# Fitting a minibinder to a DUF488 domain-containing protein

The surface our binder covers has two main parts. One is a largely polar loop leading into a short helical stretch. The other is a helix offering small side chains, a leucine and an exposed aspartate. Both belong to our target, a DUF488 domain-containing protein from Coriobacteriia.

Here is the target: MKLNVISAYETSAQEFFEQLEAWHVDMVVDIRLKNTNQLAGFTKLHDIEYFTHRILNANYAHDVEFSPATTTLAKYLDHQLTWEEYFAEYQKEMEERNAINDFIERYGEYDSVVLIGTATKKRRSHAEVLHELVESHLDSTVGIGTSSSTSILPS

And here is our starting binder, three helices in 66 residues: PSEDDVLEELTNMFEKILEKMGIEEGMEKIKKYMAENKEKYGDLLIIAKVIALDRVARKLAAEANQ

Here is the predicted structure of the unmutated complex.
Amino acid sequence: MKLNVISAYETSAQEFFEQLEAWHVDMVVDIRLKNTNQLAGFTKLHDIEYFTHRILNANYAHDVEFSPATTTLAKYLDHQLTWEEYFAEYQKEMEERNAINDFIERYGEYDSVVLIGTATKKRRSHAEVLHELVESHLDSTVGIGTSSSTSILPS
Amino acid sequence: PSEDDVLEELTNMFEKILEKMGIEEGMEKIKKYMAENKEKYGDLLIIAKVIALDRVARKLAAEANQ
Repeated sequence: MKLNVISAYETSAQEFFEQLEAWHVDMVVDIRLKNTNQLAGFTKLHDIEYFTHRILNANYAHDVEFSPATTTLAKYLDHQLTWEEYFAEYQKEMEERNAINDFIERYGEYDSVVLIGTATKKRRSHAEVLHELVESHLDSTVGIGTSSSTSILPS
Repeated sequence: PSEDDVLEELTNMFEKILEKMGIEEGMEKIKKYMAENKEKYGDLLIIAKVIALDRVARKLAAEANQ
């Protein structure tokens, strides 16, 4: 599984889907807590699901298990949490949910997965954190298998 | 306008409603506004409500500790 992150913000539909095509994405995991408002444009839930199928011939899931709790997101958007505090709270929430193992179980069989997040030029998002947590987990399992055994079987 | 700009405007409006009318009566007005504007703003209304309630709760807690 190859894992990338893309933002729903500050992009055109052309730029967004050309990037996903370049990554050969076969699974889009939308981890935005909220994606139903009309200001989302082409990234509104039913539209982005449709475009993903039609343009990429890829699967789409809106998976809020990987979204921050509403109260955590609200505090971050209201500037009550620094990035470092938000990172720590989100990581704690993912650990409490056993989210990394669930992510690998659900999406690990796809060749190219993308996370849809909410980063802007001024604001980082939880998608960056989930990407780091998943990559660290995968590196840990590969590193353990590579350094302590003779072979690693693909999944 | 960006989603962030719209969220701030909605939040400020909900906060003022809660401050003017009190939480119980203000929440009834907010619920009506949310029902009437669900198509345009969707789930932004939920985030705006949560932020506004938290701002008011923190203000009341600060006043009680004075």

Every structure and outcome we discuss is computed, not measured. Mutations are always in the binder, and each mutant is made from and compared with the working design, our best so far.

## Mutant 1

We begin with p.Glu3Ile + p.Glu39Lys + p.Asp54Leu. Glu3 hydrogen-bonds to target Tyr9 and Asn37, Glu39's backbone bonds to target Gln38, and Asp54 bonds to target Gln80. Judged against the working design, the trio confers diminished predicted binding. No reliable placement emerges. Lost hydrogen bonds may matter, but we cannot single out a mutation.

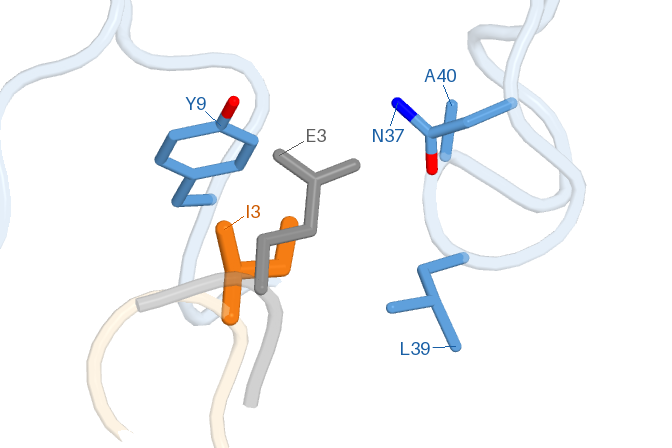
At p.Glu3Ile, the old side chain is gray, the new one orange, and target Tyr9, Asn37, Leu39 and Ala40 blue. Dashes in these pictures mark polar contacts in a single prediction; a bond that most other predictions lack is treated as absent in the text.

## Mutant 2

Next comes p.Glu3Arg + p.Asp43Asn + p.Asp54Trp. Besides Glu3 and Asp54, this changes Asp43, which packs against target Lys34 and hydrogen-bonds to Thr36. With these mutations, modelled binding appears greatly diminished. The docking is uncertain; perhaps removing three acids suits this lysine-bearing surface poorly.

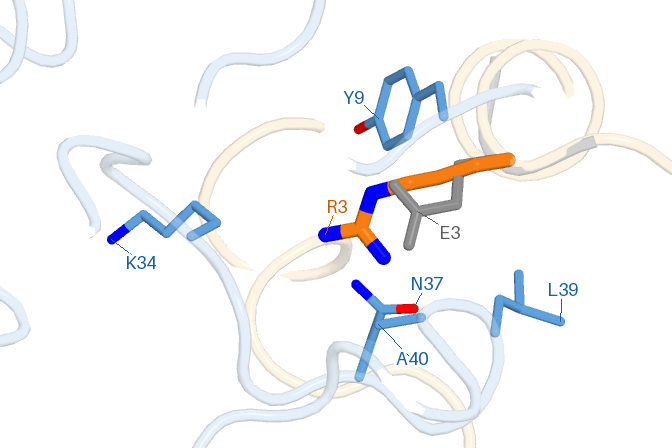
Overlaid on the earlier pose, p.Glu3Arg is shown with target Tyr9, Lys34 and Asn37.

## Mutant 3

Consider p.Val50Ile + p.Arg55Leu + p.Arg58Pro. Val50 rests against target Ala74, and both arginines form salt bridges with target Asp78. Per the model, this combination probably lowers affinity. It finds no dependable position. Neither replacement for arginine can pair with a charge, and proline may also disrupt the binder's third helix.

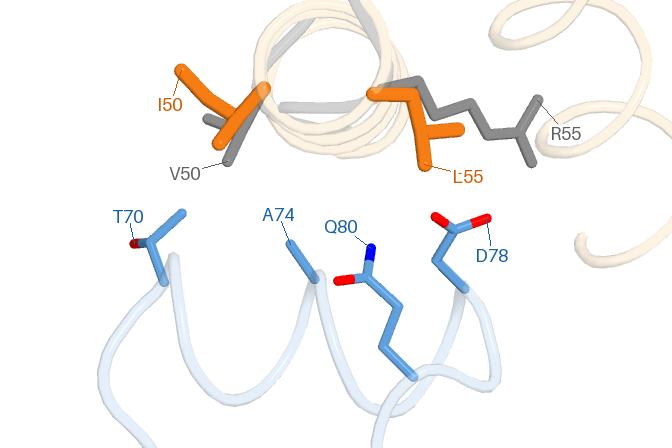
Here p.Arg55Leu + p.Val50Ile is superimposed on the earlier pose, near target Ala74 and Asp78.

## Mutant 4

Now take p.Glu3Leu + p.Tyr41Leu + p.Arg55Gln. Tyr41 only grazes target Asn37, while Glu3 and Arg55 supply hydrogen bonds and a salt bridge. In silico, the set should lower affinity sharply. The complex is unresolved, possibly because two separate polar anchors go at once.

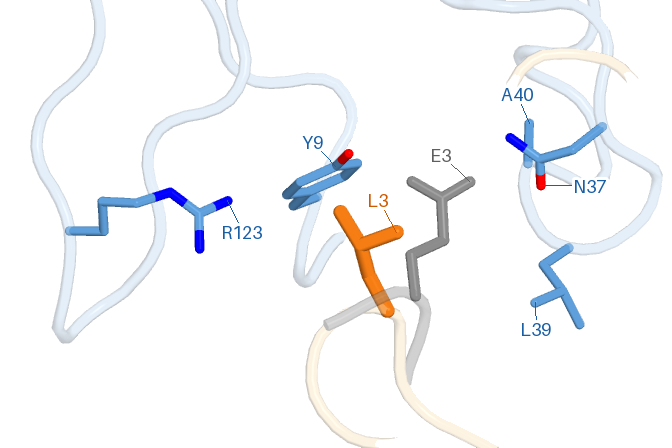
On the earlier pose, p.Glu3Leu appears beside target Tyr9, Asn37 and Leu39.

## Mutant 5

In p.Glu39Trp + p.Lys40Gln + p.Arg55His, we change both residues whose backbones bond to target Gln38, plus Arg55. The prediction is that this strongly disfavors complex formation. We get no trustworthy arrangement. Histidine, shorter and mostly neutral, may substitute poorly opposite target Asp78.

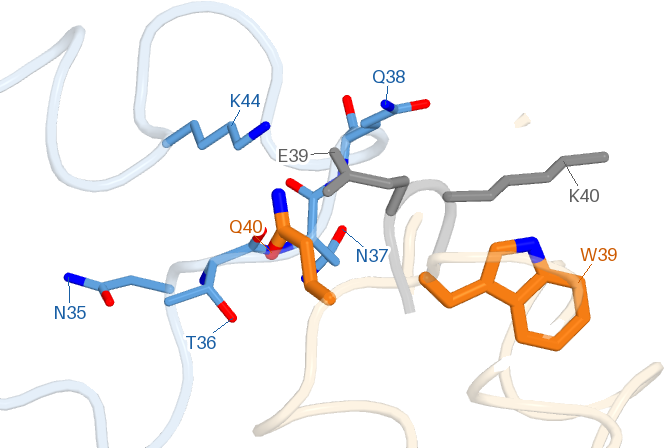
The earlier pose frames p.Lys40Gln + p.Glu39Trp with target Asn37 and Gln38.

## Mutant 6

With p.Glu39Asp + p.Lys40Glu + p.Val50Thr, we revisit that backbone-bonding pair and the valine against target Ala74. Introducing these mutations is predicted to raise binding greatly, and this becomes our working design.

Both backbone bonds persist, and Thr50 reaches target Thr70 and Thr71 as well as Ala74. Binder Leu7 loses target Leu77, and Asp54 loses its bond to target Gln80. Threonine, valine-sized but polar, may suit its threonine neighbors, although the added negative charge could also contribute.

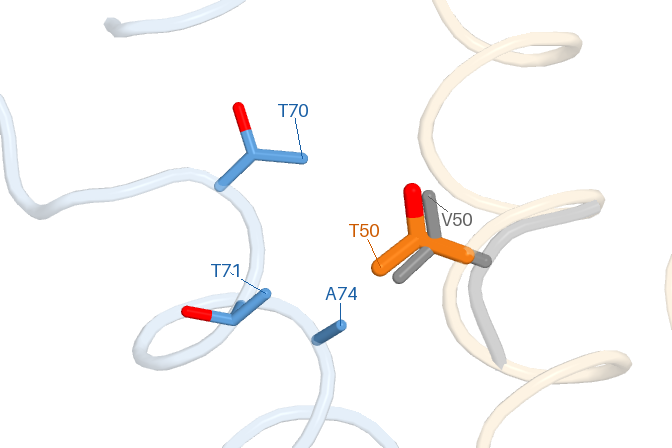
We see p.Val50Thr with target Thr70, Thr71 and Ala74.

## Mutant 7

Next is p.Asp43Asn + p.Thr50Met + p.Ile51Val. Asp43 bonds to target Asn35 and Thr36, while Thr50 and Ile51 flank target Ala74. Against the new working design, predicted binding is much diminished. The binder has no clear position; altered loop bonding or helix packing could be responsible.

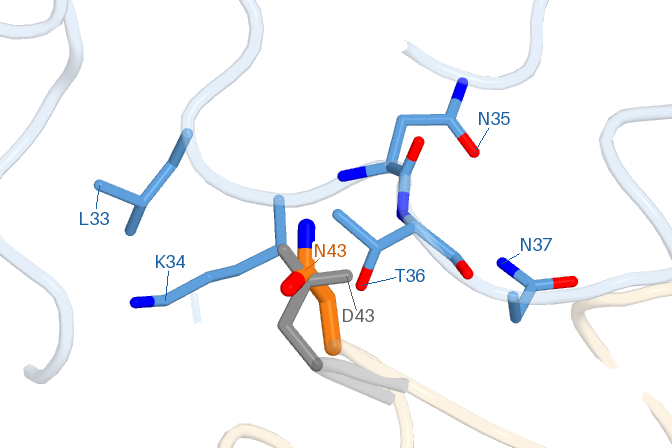
Superimposed on the earlier pose, p.Asp43Asn faces target Lys34, Asn35 and Thr36.

## Mutant 8

What about p.Glu3Asp + p.Arg55Lys + p.Arg58His? Glu3 bonds to target Tyr9, and the arginines pair with target Asp78. In their presence, computed binding appears severely diminished. No convincing complex forms. All three side chains get shorter, so reach may matter alongside charge.

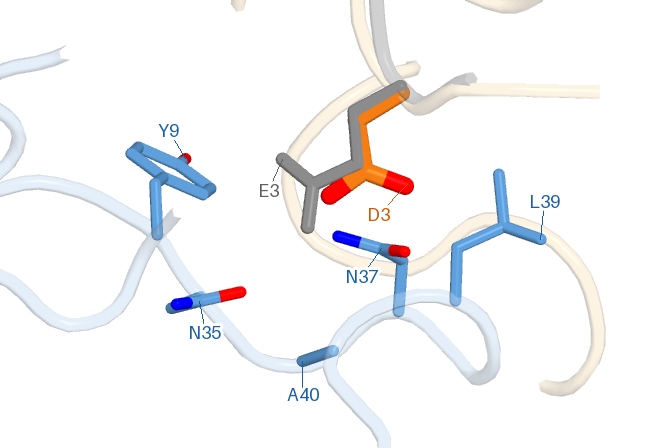
Placed on the earlier pose, p.Glu3Asp is drawn with target Tyr9, Asn37 and Leu39.

## Mutant 9

We turn to p.Ile47Tyr + p.Ile51Met + p.Arg55Asn. Ile47 leans on target Lys34, Ile51 on target Ala74 and Asp78, and Arg55 pairs with that aspartate. Per the model, affinity probably falls steeply. With the placement in doubt, crowding by tyrosine and a missing salt bridge are only possibilities.

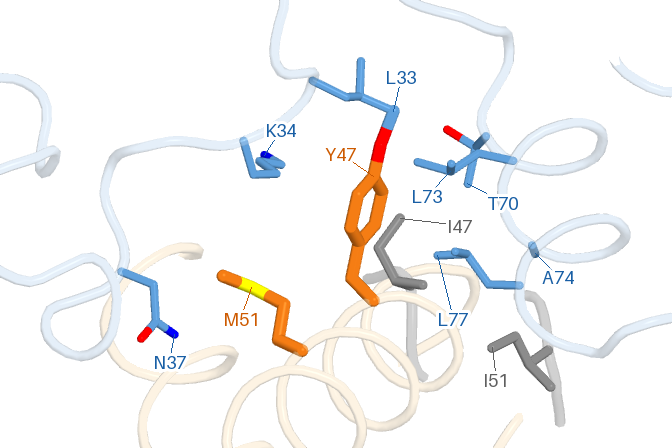
This view shows p.Ile47Tyr + p.Ile51Met among target Lys34, Ala74 and Leu77.

## Mutant 10

Then we have p.Asp43Glu + p.Ile47Val + p.Arg55Lys. The first two original residues contact the target loop around Lys34; the third pairs with target Asp78. In silico, these should lower affinity substantially. The binding mode is unclear. Every charge is preserved, which suggests that side-chain geometry matters.

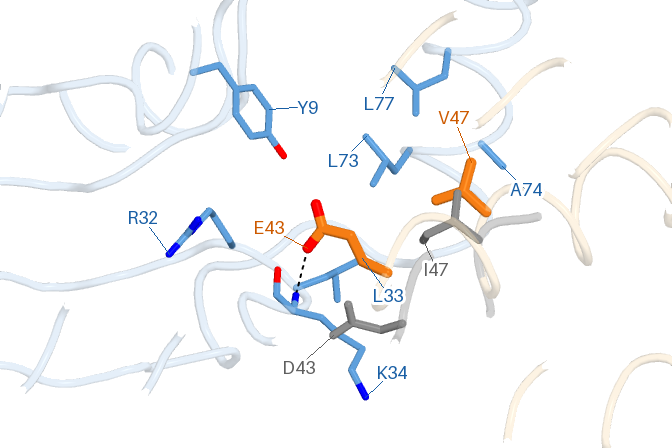
Here p.Asp43Glu + p.Ile47Val is drawn with target Leu33, Lys34 and Ala74.

## Mutant 11

Take p.Glu40Arg + p.Asp43Ala + p.Arg55Tyr, changing partners of target Gln38, Thr36 and Asp78, respectively. This likely disfavors the modelled complex heavily. The binder docks differently: Arg40 has no lasting contact, Ala43 brushes target Thr70, Thr71 and Ala74, and Tyr55 lies against target Leu39 and Ala40. The original polar contacts may have set its orientation.

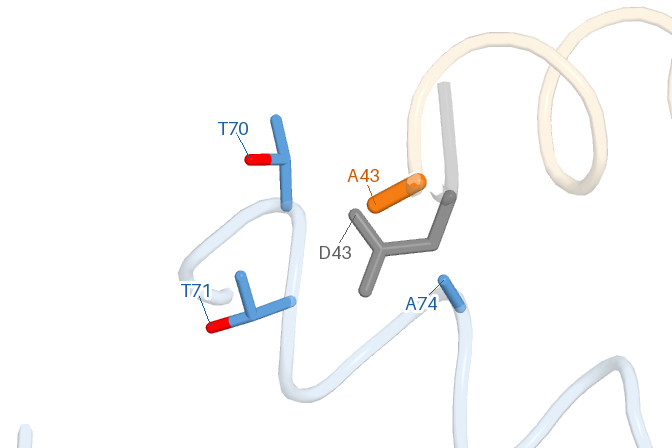
With the old binder laid onto the new pose, p.Asp43Ala appears near target Thr70, Thr71 and Ala74.

## Mutant 12

Now comes p.Asp39Leu + p.Arg55Lys + p.Arg58Tyr. Asp39's backbone bonds to target Gln38, and both arginines engage target Asp78. Introducing these is expected to lower binding considerably. The model cannot settle on a placement; a lone lysine may not replace the arginines' broad hydrogen-bonding groups.

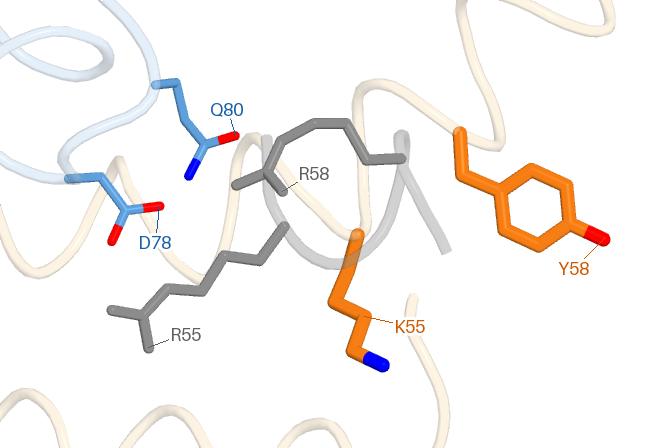
Overlaid on the earlier pose, p.Arg58Tyr + p.Arg55Lys faces target Asp78 and Gln80.

## Mutant 13

Let us look at p.Asp54Leu alone. Asp54 sits near the like charge of target Asp78. Judged against the working design, the mutation confers improved predicted binding, and we carry it forward.

Leu54 packs against target Lys75, and binder Leu7 regains target Leu77, though binder Glu8 now approaches target Asp78. Leucine plausibly relieves repulsion while covering lysine's hydrocarbon stem. So mutant 1's setback probably reflects its other mutations or its different background.

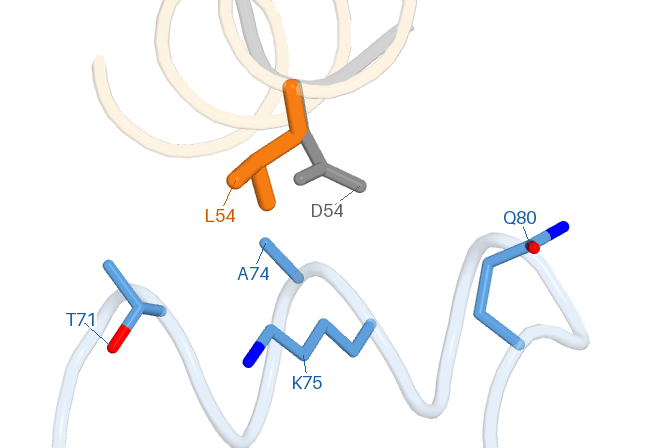
We see p.Asp54Leu with target Thr71, Ala74, Lys75 and Gln80.

## Mutant 14

With p.Lys38Glu, we reverse the charge of a residue that has no persistent target contact. In its presence, predicted binding appears essentially unaffected, and we keep Lys38. Glu38 also stays clear of the target. Binder Leu7 and Leu54 lose their packing, hinting that neither contact is decisive.

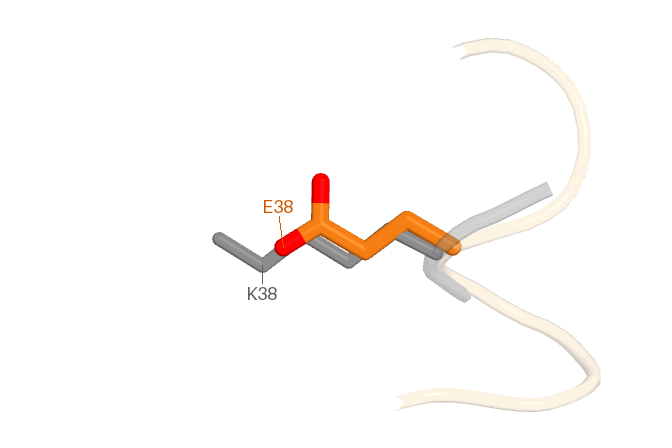
At p.Lys38Glu, no target residue is close enough to draw.

## Mutant 15

Consider p.Asp39Gln + p.Gly42Gln + p.Leu54Glu. Asp39's backbone bonds to target Gln38, loop residue Gly42 skims target Thr36 and Asn37, and Leu54 meets target Lys75. Per the model, affinity probably drops sharply.

Gln42 gains a hydrogen bond to target Thr36, but Gln39 and Glu54 make only glancing contact, and binder Glu3 loses target Asn37. Restoring an acid at 54 may cost us, as may losing glycine's flexibility.

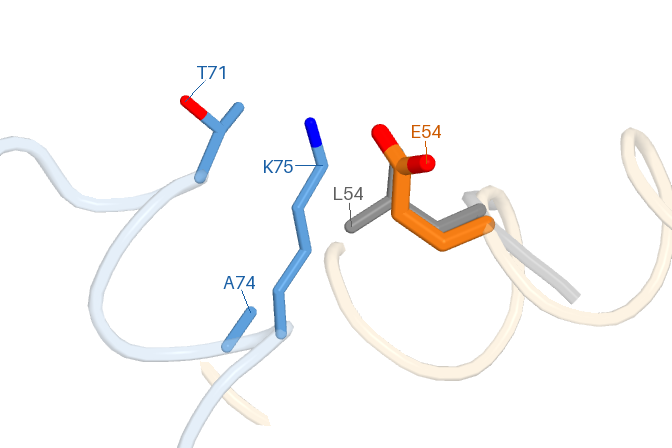
Here p.Leu54Glu lies near target Thr71, Ala74 and Lys75.

## Mutant 16

Next is p.Leu18Ile + p.Lys31Leu + p.Ile51Met. Only Ile51 steadily touches the target, at Ala74 and Asp78. In silico, this combination should raise affinity, making it our working design.

Met51 adds target Leu77 to those partners, and binder Ile47 now meets target Ala74. Flexible methionine may fill this patch better, although it also appeared in mutant 9, alongside different mutations. Ile18 and Leu31 stay off the interface but could help through the fold.

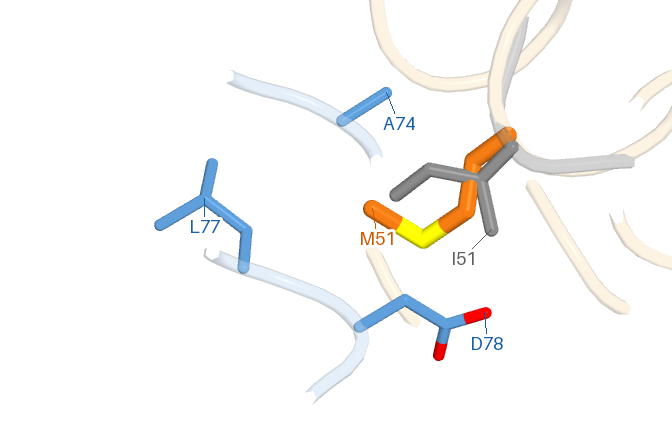
This view shows p.Ile51Met against target Ala74, Leu77 and Asp78.

## Mutant 17

Now take p.Leu44Asn, where the leucine packs against target Lys34 and Asn37. By prediction, it strongly disfavors complex formation. Asn44 hydrogen-bonds to target Lys34, but that packing disappears, along with binder Asp43's bonds to the target backbone and Leu7's contact with target Leu77. Leucine probably helps seat its neighbor against the loop.

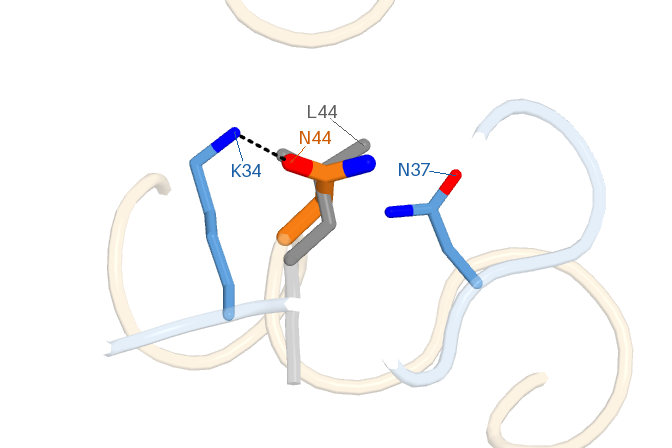
We see p.Leu44Asn beside target Lys34 and Asn37.

## What the target asks of a binder

Our best design is mutant 16, predicted to bind far better than the start, with a confidently modelled interface. It carries p.Leu18Ile + p.Lys31Leu + p.Glu39Asp + p.Lys40Glu + p.Val50Thr + p.Ile51Met + p.Asp54Leu.

Its sequence is: PSEDDVLEELTNMFEKIIEKMGIEEGMEKILKYMAENKDEYGDLLIIAKTMALLRVARKLAAEANQ

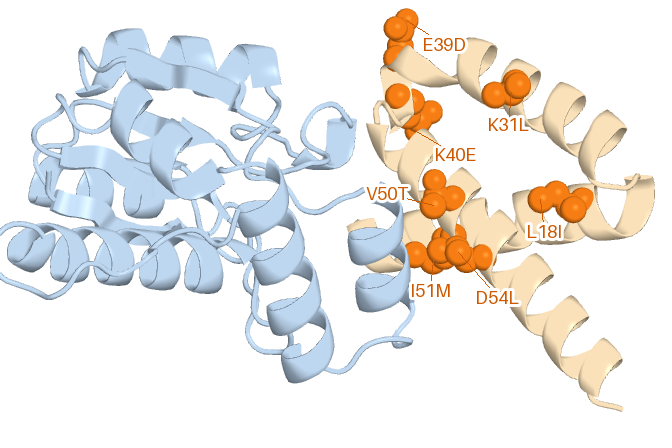
The whole complex shows the target in pale blue, the binder in pale orange, and side chains changed from the start as orange spheres.

Along the target's Lys34 to Gln38 stretch, the predictions favor binder Asp43 for hydrogen bonding, hydrophobic Leu44 beside it, and acidic residues at 39 and 40, which bond through their backbones. Binder Glu3 links target Tyr9, Lys34 and Asn37, while Asp4 pairs with target Arg123.

Against the target helix around Ala74, they favor small, polar Thr50 among nonpolar Ile47, Met51 and Leu54, with binder Arg55 and Arg58 reaching for target Asp78.

They disfavor an acid at binder position 54 and trading Leu44's packing for asparagine's hydrogen bond, the two lessons that single mutations support. Replacing Glu3, Asp43 or either arginine also looks risky, even with charge preserved, although we see those changes only in combination.